Design review of an antibody Fv against a bacterial LIC12192 family sporadic carbohydrate cluster protein

Target sequence (residues cited without a prefix): MKGVRGYIFSRSFLGERVPQHVQNIVIRDYCQRNGLHYLLSATEYAMEDCHLILQQVLDELANLDGMILYSLFQLPMDSEIRNRFYDRILSSQKNCYFAVEGLQLNNREDAERIENLWKIKLILPYCLHY

Starting Fv (H: for heavy, L: for light, each chain numbered sequentially): VH: QVQLKQSGPGLVQPGGSLSITCTVSGFALKDSAIHWVRQSPGKGLEWLGVIWILGSKDYNTPFTSRLSINKDNSKSQVFFKMNSLQSNDTAIYYCARFQKRKDDFDAYWGQGTLVTVSA VL: DIQMTQSPVILSVSPGERVSFSCRASQSINDDLHWYQQRTNGSPRLLIKYASTRESGIPSRFSGSGSGTDFTLSINSVESEDIADYYCQQLFKDTATFGAGTKLELK

Here is the predicted structure of the unmutated complex.
Amino acid sequence: MKGVRGYIFSRSFLGERVPQHVQNIVIRDYCQRNGLHYLLSATEYAMEDCHLILQQVLDELANLDGMILYSLFQLPMDSEIRNRFYDRILSSQKNCYFAVEGLQLNNREDAERIENLWKIKLILPYCLHY
Amino acid sequence: QVQLKQSGPGLVQPGGSLSITCTVSGFALKDSAIHWVRQSPGKGLEWLGVIWILGSKDYNTPFTSRLSINKDNSKSQVFFKMNSLQSNDTAIYYCARFQKRKDDFDAYWGQGTLVTVSA
Amino acid sequence: DIQMTQSPVILSVSPGERVSFSCRASQSINDDLHWYQQRTNGSPRLLIKYASTRESGIPSRFSGSGSGTDFTLSINSVESEDIADYYCQQLFKDTATFGAGTKLELK
Repeated sequence: MKGVRGYIFSRSFLGERVPQHVQNIVIRDYCQRNGLHYLLSATEYAMEDCHLILQQVLDELANLDGMILYSLFQLPMDSEIRNRFYDRILSSQKNCYFAVEGLQLNNREDAERIENLWKIKLILPYCLHY
Repeated sequence: QVQLKQSGPGLVQPGGSLSITCTVSGFALKDSAIHWVRQSPGKGLEWLGVIWILGSKDYNTPFTSRLSINKDNSKSQVFFKMNSLQSNDTAIYYCARFQKRKDDFDAYWGQGTLVTVSA
Repeated sequence: DIQMTQSPVILSVSPGERVSFSCRASQSINDDLHWYQQRTNGSPRLLIKYASTRESGIPSRFSGSGSGTDFTLSINSVESEDIADYYCQQLFKDTATFGAGTKLELK
């Protein structure tokens, strides 16, 4: 039986710092509630803007049922790189989950929704300032 | 019914450029990846590249510097362009849809476009 | 990366005979192996998907088997319309790799 690979950060993302064990608890809880076979998580390097481990999980995907990130805001900051990630997930026929947001990436509409959440997240600090 | 229709055959001078339009019907281009494959007597079927659902692209390494794939979802058209053609680029070029689904797989090919590179 | 080796290069048989085509992958591709038929001047036509599942409209005389690295396409009673080239294709890591093909001809 294959399973779902977790993906967590060893660093902050968008100003938020979450201990690794808390990220894993949230991922494990999501997998348990949704009947997913949780495989241990891969931890991203602490270097800013580094997503080498995310790429390793994508390269592993053919041997998995899917992957689960702690949060969709751990995806790359560059929207073109995020769209490449979405294309790889959508072409793989494998599942991709975001534990904090309770979202899945199954089709183009899901990718568009995730991008809208990114736009809102990046704009909100400036709107509230003004 | 799913169809992929390619623009007609071309004669190209060495160093010239190749452009092929693949027009699709029977499915939404915005929801599918389109692959390009060529076939020559010496190399058989050779994968050239793909344009994915959201527009990202992958090219086979030997072609990275001279291949460009683009699409227009509203026109249901995929555009293949290759530059700097030489005689060994003479081949039949195909657009194809290779789509995996849970426990299923679809493969549809265009009719092919013969491209001849001659002095 | 993943290489696909087909054998033999040519199969010559009489109508009604059983034939088998071999395809071997350089590493495990699970069952992500697909078989195509290509007649002279035609585009490749999908016959077998995921190693063993016949595509809709393909005659029952065609069958496929195998997983991992070794795969076989079989025609249990060859007909004249089966004269064609046969290719295997892997899609295990989203790029395509094809075998060199096997030519089927009748005596």

All structures and effects on binding described here were predicted by computation rather than measured.

Candidate 1. If H:W52F + H:I53L + H:L54I were engineered into the starting Fv, the target was predicted to find it an essentially unchanged partner. In CDR-H2, H:F52 lay against D87 and S91 as the tryptophan had. H:L53 kept the backbone hydrogen bond to D87, lost the one to R108 and packed against L90. H:I54 stayed on Y86 and D87 but traded L90 and R108 for N83. Nearby, H:K57 and H:D58 lost their bonds to R84. The loop appeared to tolerate this exchange of hydrophobic side chains, and the starting Fv remained the working design.

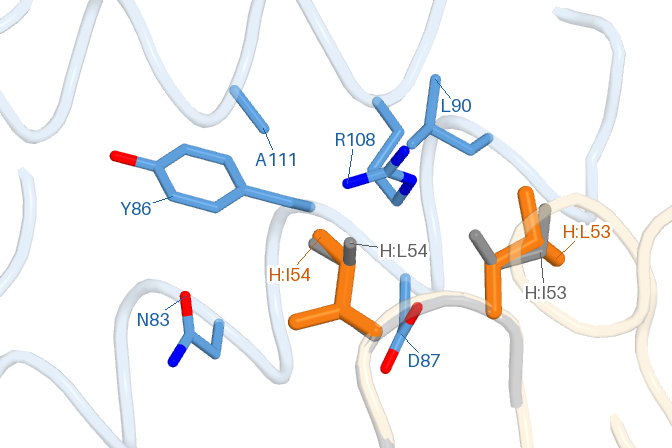
H:L54I and H:I53L beside N83, Y86, D87, L90 and R108, with old side chains in gray, new ones in orange and target residues in blue. Throughout, dashed lines are the polar contacts of just the one model drawn; some don't hold up in repeat predictions, and the text doesn't count them.

Candidate 2. With H:D31G installed, the Fv was predicted to be an inferior binder. H:D31 in CDR-H1 had only grazed R108, and glycine made no lasting contact with the target. So light a touch did not fully explain the decline, although losing a negative charge near the arginine, or making the loop more flexible, could have contributed. The substitution was dropped.

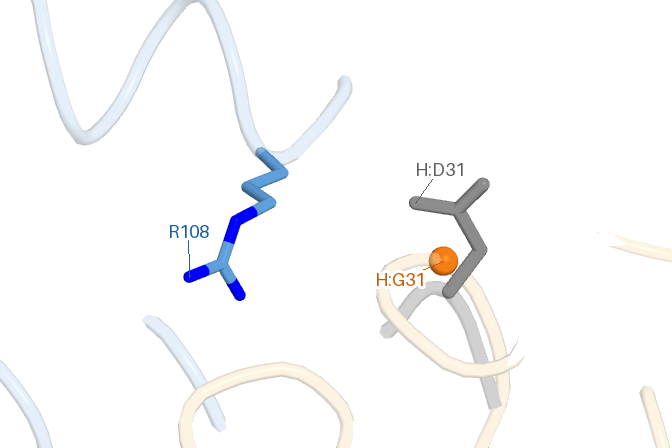
H:D31G near R108.

Candidate 3. H:D58E + L:N30F + L:D94G likely left complex formation about the same. In CDR-H2, the longer H:E58 did not keep the aspartate's salt bridge with R84, and the backbone bond from H:K57 to R84 also disappeared. In CDR-L1, L:F30 rested against K2 and N63, which asparagine had only brushed. In CDR-L3, L:G94 gave up a faint contact with S91 and S92. The added packing may have offset the lost bonds, or neither may have mattered much. The working design did not change.

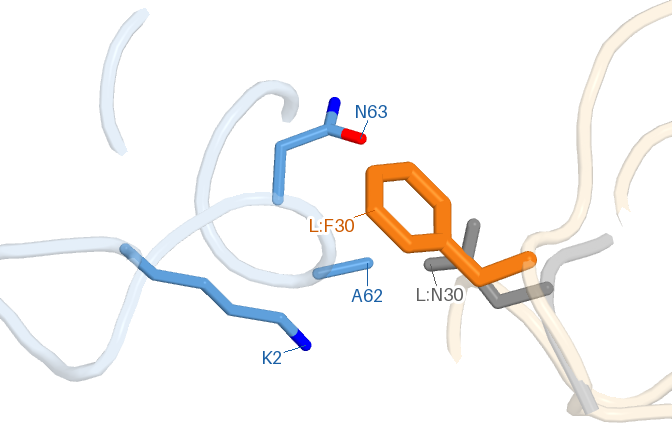
L:N30F with K2, A62 and N63.

Candidate 4. Given H:W52Y + H:I53E + H:L54E, the target was predicted to find the Fv a far looser partner. No reliable bound structure emerged, so the new contacts could not be read. H:I53 and H:L54 had both made backbone hydrogen bonds to D87, with the leucine lying against Y86, D87, L90 and R108. Glutamates here would plausibly crowd negative charge around D87 and remove nonpolar packing, though the combination did not separate the substitutions. None was kept.

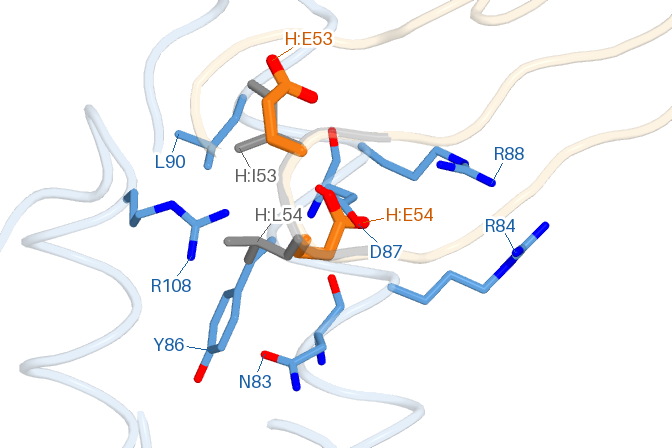
H:L54E and H:I53E laid onto the earlier design's pose, near Y86, D87, L90 and R108.

Candidate 5. With H:W52Y installed alone, the Fv was predicted to be a superior binder. Tyrosine packed against D87 and S91 just as tryptophan had, and the gains appeared elsewhere: H:D31 formed a salt bridge with R108, H:I53 packed against the same arginine, and L:D94 settled onto S91. The smaller ring may have let the surrounding loops seat more closely. The result also pointed to the glutamates as the trouble in candidate 4. This became the working design.

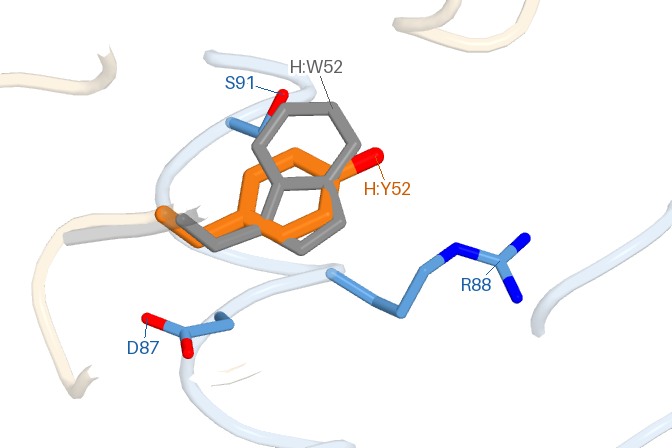
H:W52Y with D87, R88 and S91.

Candidate 6. H:I53N was predicted to disfavor complex formation strongly. Isoleucine had packed against R108 while its backbone bonded to D87, whereas the asparagine variant could not be placed on the target with confidence. The two side chains are similar in size, so the result suggested a need for nonpolar character, consistent with the leucine tolerated in candidate 1. H:I53 was retained.

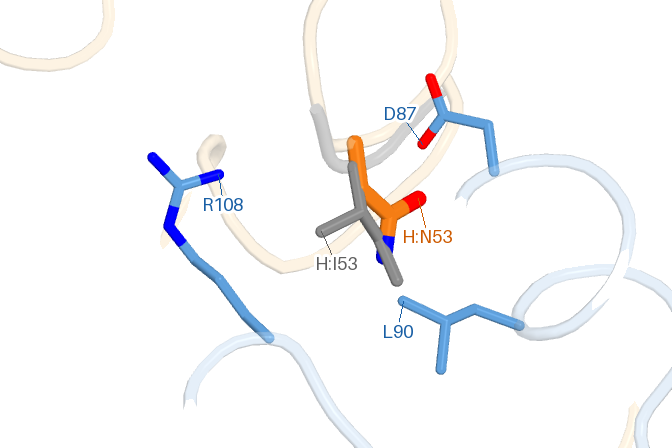
H:I53N with D87, L90 and R108.

Candidate 7. If H:L54F + H:F98L + H:K100R were built into the working design, the target was predicted to find it a tighter partner. H:F54 kept the leucine's contacts with N83, Y86, D87 and R108, along with the backbone bond to D87, and extended to A111 and E112. A broad ring seemed well suited to spanning these helical surfaces. In CDR-H3, H:K100 had hardly reached S91 and Q93, but H:R100 hydrogen-bonded to the S91 backbone and lay against Q93. Neither residue at H:98 made steady contact, and H:S56 lost its packing against D87. Both the ring and the arginine were plausible contributors, and all three substitutions were carried forward.

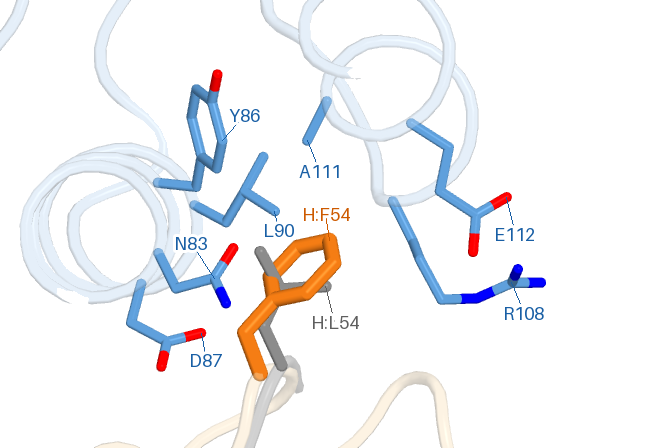
H:L54F among N83, Y86, D87, R108, A111 and E112.

Candidate 8. With H:G55S + H:S56T + L:D94F added, the Fv was predicted to be a superior binder. H:S55, like glycine, only skimmed D87. H:T56 preserved the serine's hydrogen bonds to D87, added one to R84, and widened its packing from R84 to include N83 and D87. Threonine offers the same hydroxyl with an extra methyl group, which probably suited this site. L:F94 packed against R88, giving up the aspartate's salt bridge with that residue and its hydrogen bond and packing with S91. Individual contributions were unresolved, and the whole set entered the working design.

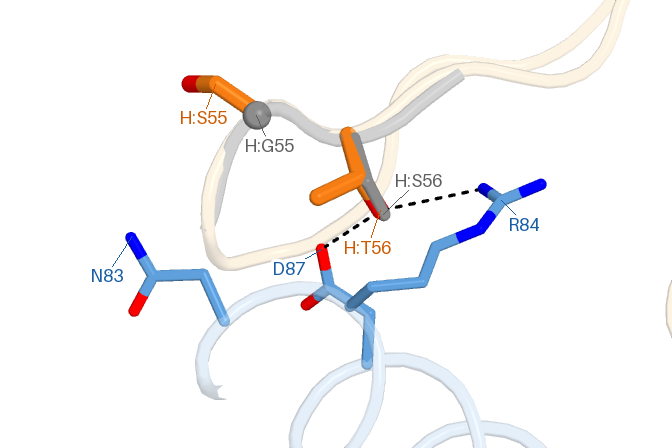
H:S56T and H:G55S beside N83, R84 and D87.

Candidate 9. H:D31N + H:S55K + H:T56V likely disfavored complex formation. H:N31 reduced the salt bridge with R108 to a hydrogen bond, although it also removed a like charge near E109. H:K55 remained marginal to D87. H:V56, shaped like threonine but lacking its hydroxyl, kept the backbone bond to D87 while losing the side-chain bonds to R84 and D87 and the packing against N83. Bonds from H:Y52 to R88 and from H:K57 to R84 went too. The thinner polar network was a reasonable explanation, and the candidate was set aside.

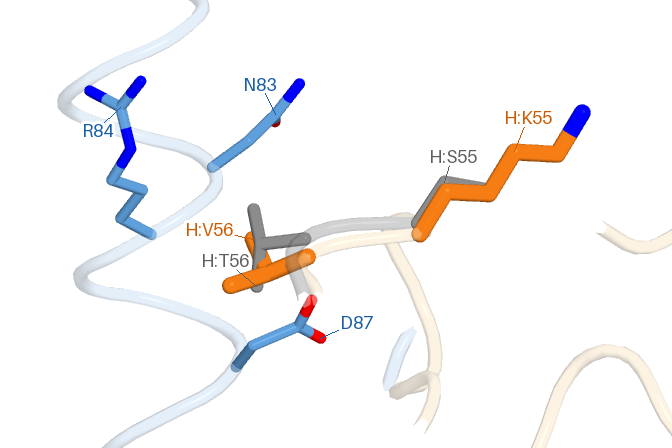
H:T56V and H:S55K beside N83, R84 and D87.

Candidate 10. With L:F94I engineered in, the target was predicted to find the Fv an essentially unchanged partner. Isoleucine kept the contact with R88 and added S91 and S92, while H:R100 gained a hydrogen bond to the S92 backbone. Against this, H:Y52 and H:D58 lost their bonds to R88, and H:K57 lost its bond to R84. The changes may have cancelled, and an aromatic ring did not appear necessary here. L:F94 stayed.

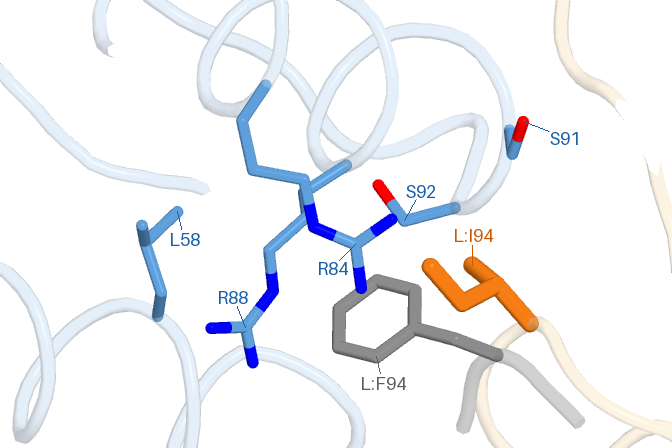
L:F94I with R84, R88, S91 and S92.

Candidate 11. Carrying H:F54N + H:R100I + L:N30W, the Fv was predicted to be a far inferior binder. No dependable docked arrangement was found. Asparagine could hardly cover the surface that H:F54 had spanned from N83 to E112, and isoleucine had no side-chain donor to replace the bond from H:R100 to S91. Tryptophan added bulk where L:N30 had been only loosely near K2, A62 and N63. Any of these could have contributed, and none was adopted.

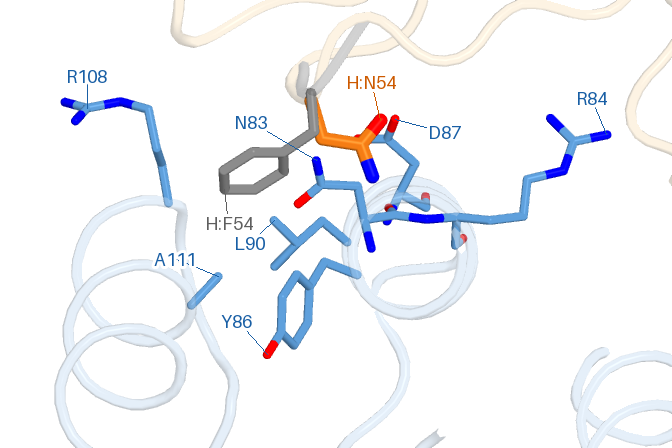
H:F54N laid onto the earlier design's pose, near N83, Y86, D87, R108 and A111.

Candidate 12. H:F54T + H:S55Y + H:T56E was predicted to disfavor complex formation strongly. The bound position was again too uncertain to interpret. Threonine removed the large ring at H:54, tyrosine enlarged a residue that had scarcely met D87, and glutamate put a negative charge where the H:T56 hydroxyl had bonded to D87. Lost packing and charge repulsion were both plausible causes. The working design was left as it was.

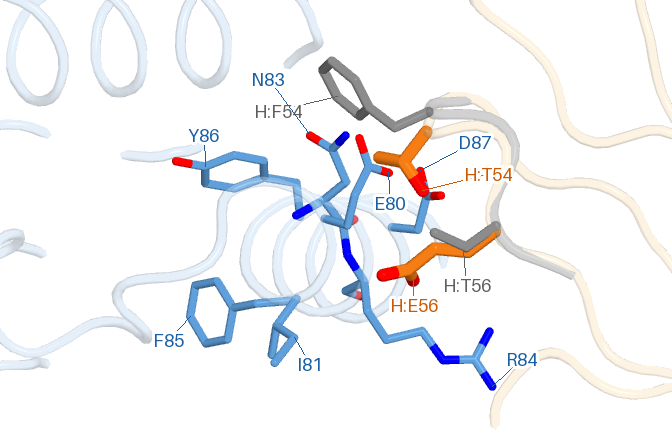
H:F54T and H:T56E laid onto the earlier design's pose, near N83, R84, Y86 and D87.

Candidate 13. If H:D31F + H:I53Q + H:F54R were introduced, the target was predicted to find the Fv a far looser partner. This variant also lacked a credible bound structure. All three original residues had engaged R108, H:D31 through a salt bridge and the others through packing, with H:I53 also against L90. The substitutions removed the countercharge, made H:53 polar and brought a positive charge toward R108, probably outweighing any attraction between H:R54 and D87 or E112. They were discarded.

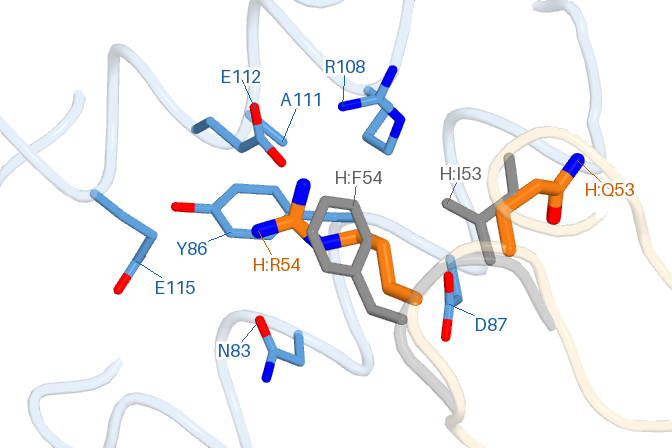
H:F54R and H:I53Q laid onto the earlier design's pose, near Y86, D87, R108, A111 and E112.

Candidate 14. With H:D31Q + H:K57D + H:R100S installed, the Fv was predicted to be a far inferior binder. H:Q31 lay against R108 without a salt bridge. H:D57 kept the backbone bond to R84 despite the charge reversal. The short H:S100 lost the arginine's bond to S91 and its packing against S92, and only grazed Q93. Elsewhere, H:K30 withdrew from R108, H:T56 lost its hydrogen bond to R84, and H:I53 gained a backbone bond to R108. Weaker anchoring by CDR-H1 and CDR-H3 together could explain the drop. The substitutions were not kept.

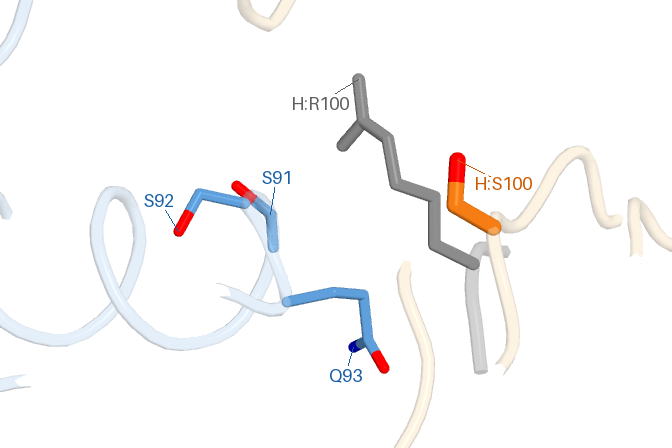
H:R100S with S91, S92 and Q93.

The best design overall was candidate 8, which carried H:W52Y + H:L54F + H:G55S + H:S56T + H:F98L + H:K100R + L:D94F. It was predicted to bind far better than the starting Fv, with a confidently modelled interface.

Final sequence: VH: QVQLKQSGPGLVQPGGSLSITCTVSGFALKDSAIHWVRQSPGKGLEWLGVIYIFSTKDYNTPFTSRLSINKDNSKSQVFFKMNSLQSNDTAIYYCARLQRRKDDFDAYWGQGTLVTVSA VL: DIQMTQSPVILSVSPGERVSFSCRASQSINDDLHWYQQRTNGSPRLLIKYASTRESGIPSRFSGSGSGTDFTLSINSVESEDIADYYCQQLFKFTATFGAGTKLELK

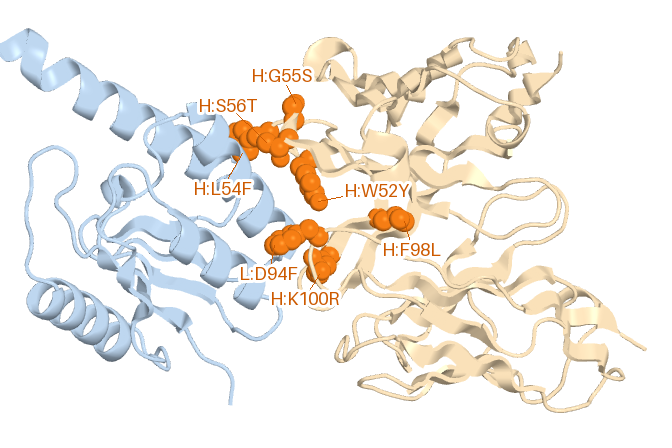
The whole final complex, with the target in pale blue, the binder in pale orange and side chains that differ from the start as orange spheres.

The predictions favored an interface carried by CDR-H2, with the backbone of H:53, H:54 and H:56 bonded to D87. They favored tyrosine over tryptophan at H:52, against D87, R88 and S91, and an aliphatic residue at H:53, against L90 and R108. On evidence from combined substitutions, they also favored a large hydrophobic ring at H:54, between Y86 and R108, a small hydroxyl-bearing residue at H:56 for R84 and D87, and arginine at H:100 to reach the S91 backbone. Aspartate at H:31, opposite R108, was preferred in every comparison. The light chain and the H:D58 salt bridges appeared more forgiving, and L:94 accepted either phenylalanine or isoleucine against R88.

The predictions argued most consistently against polar or charged side chains at H:53 and H:54, although only H:I53N was tested alone. Every candidate that removed the charge at H:31, the hydroxyl at H:56 or the arginine at H:100 was also predicted to bind less well.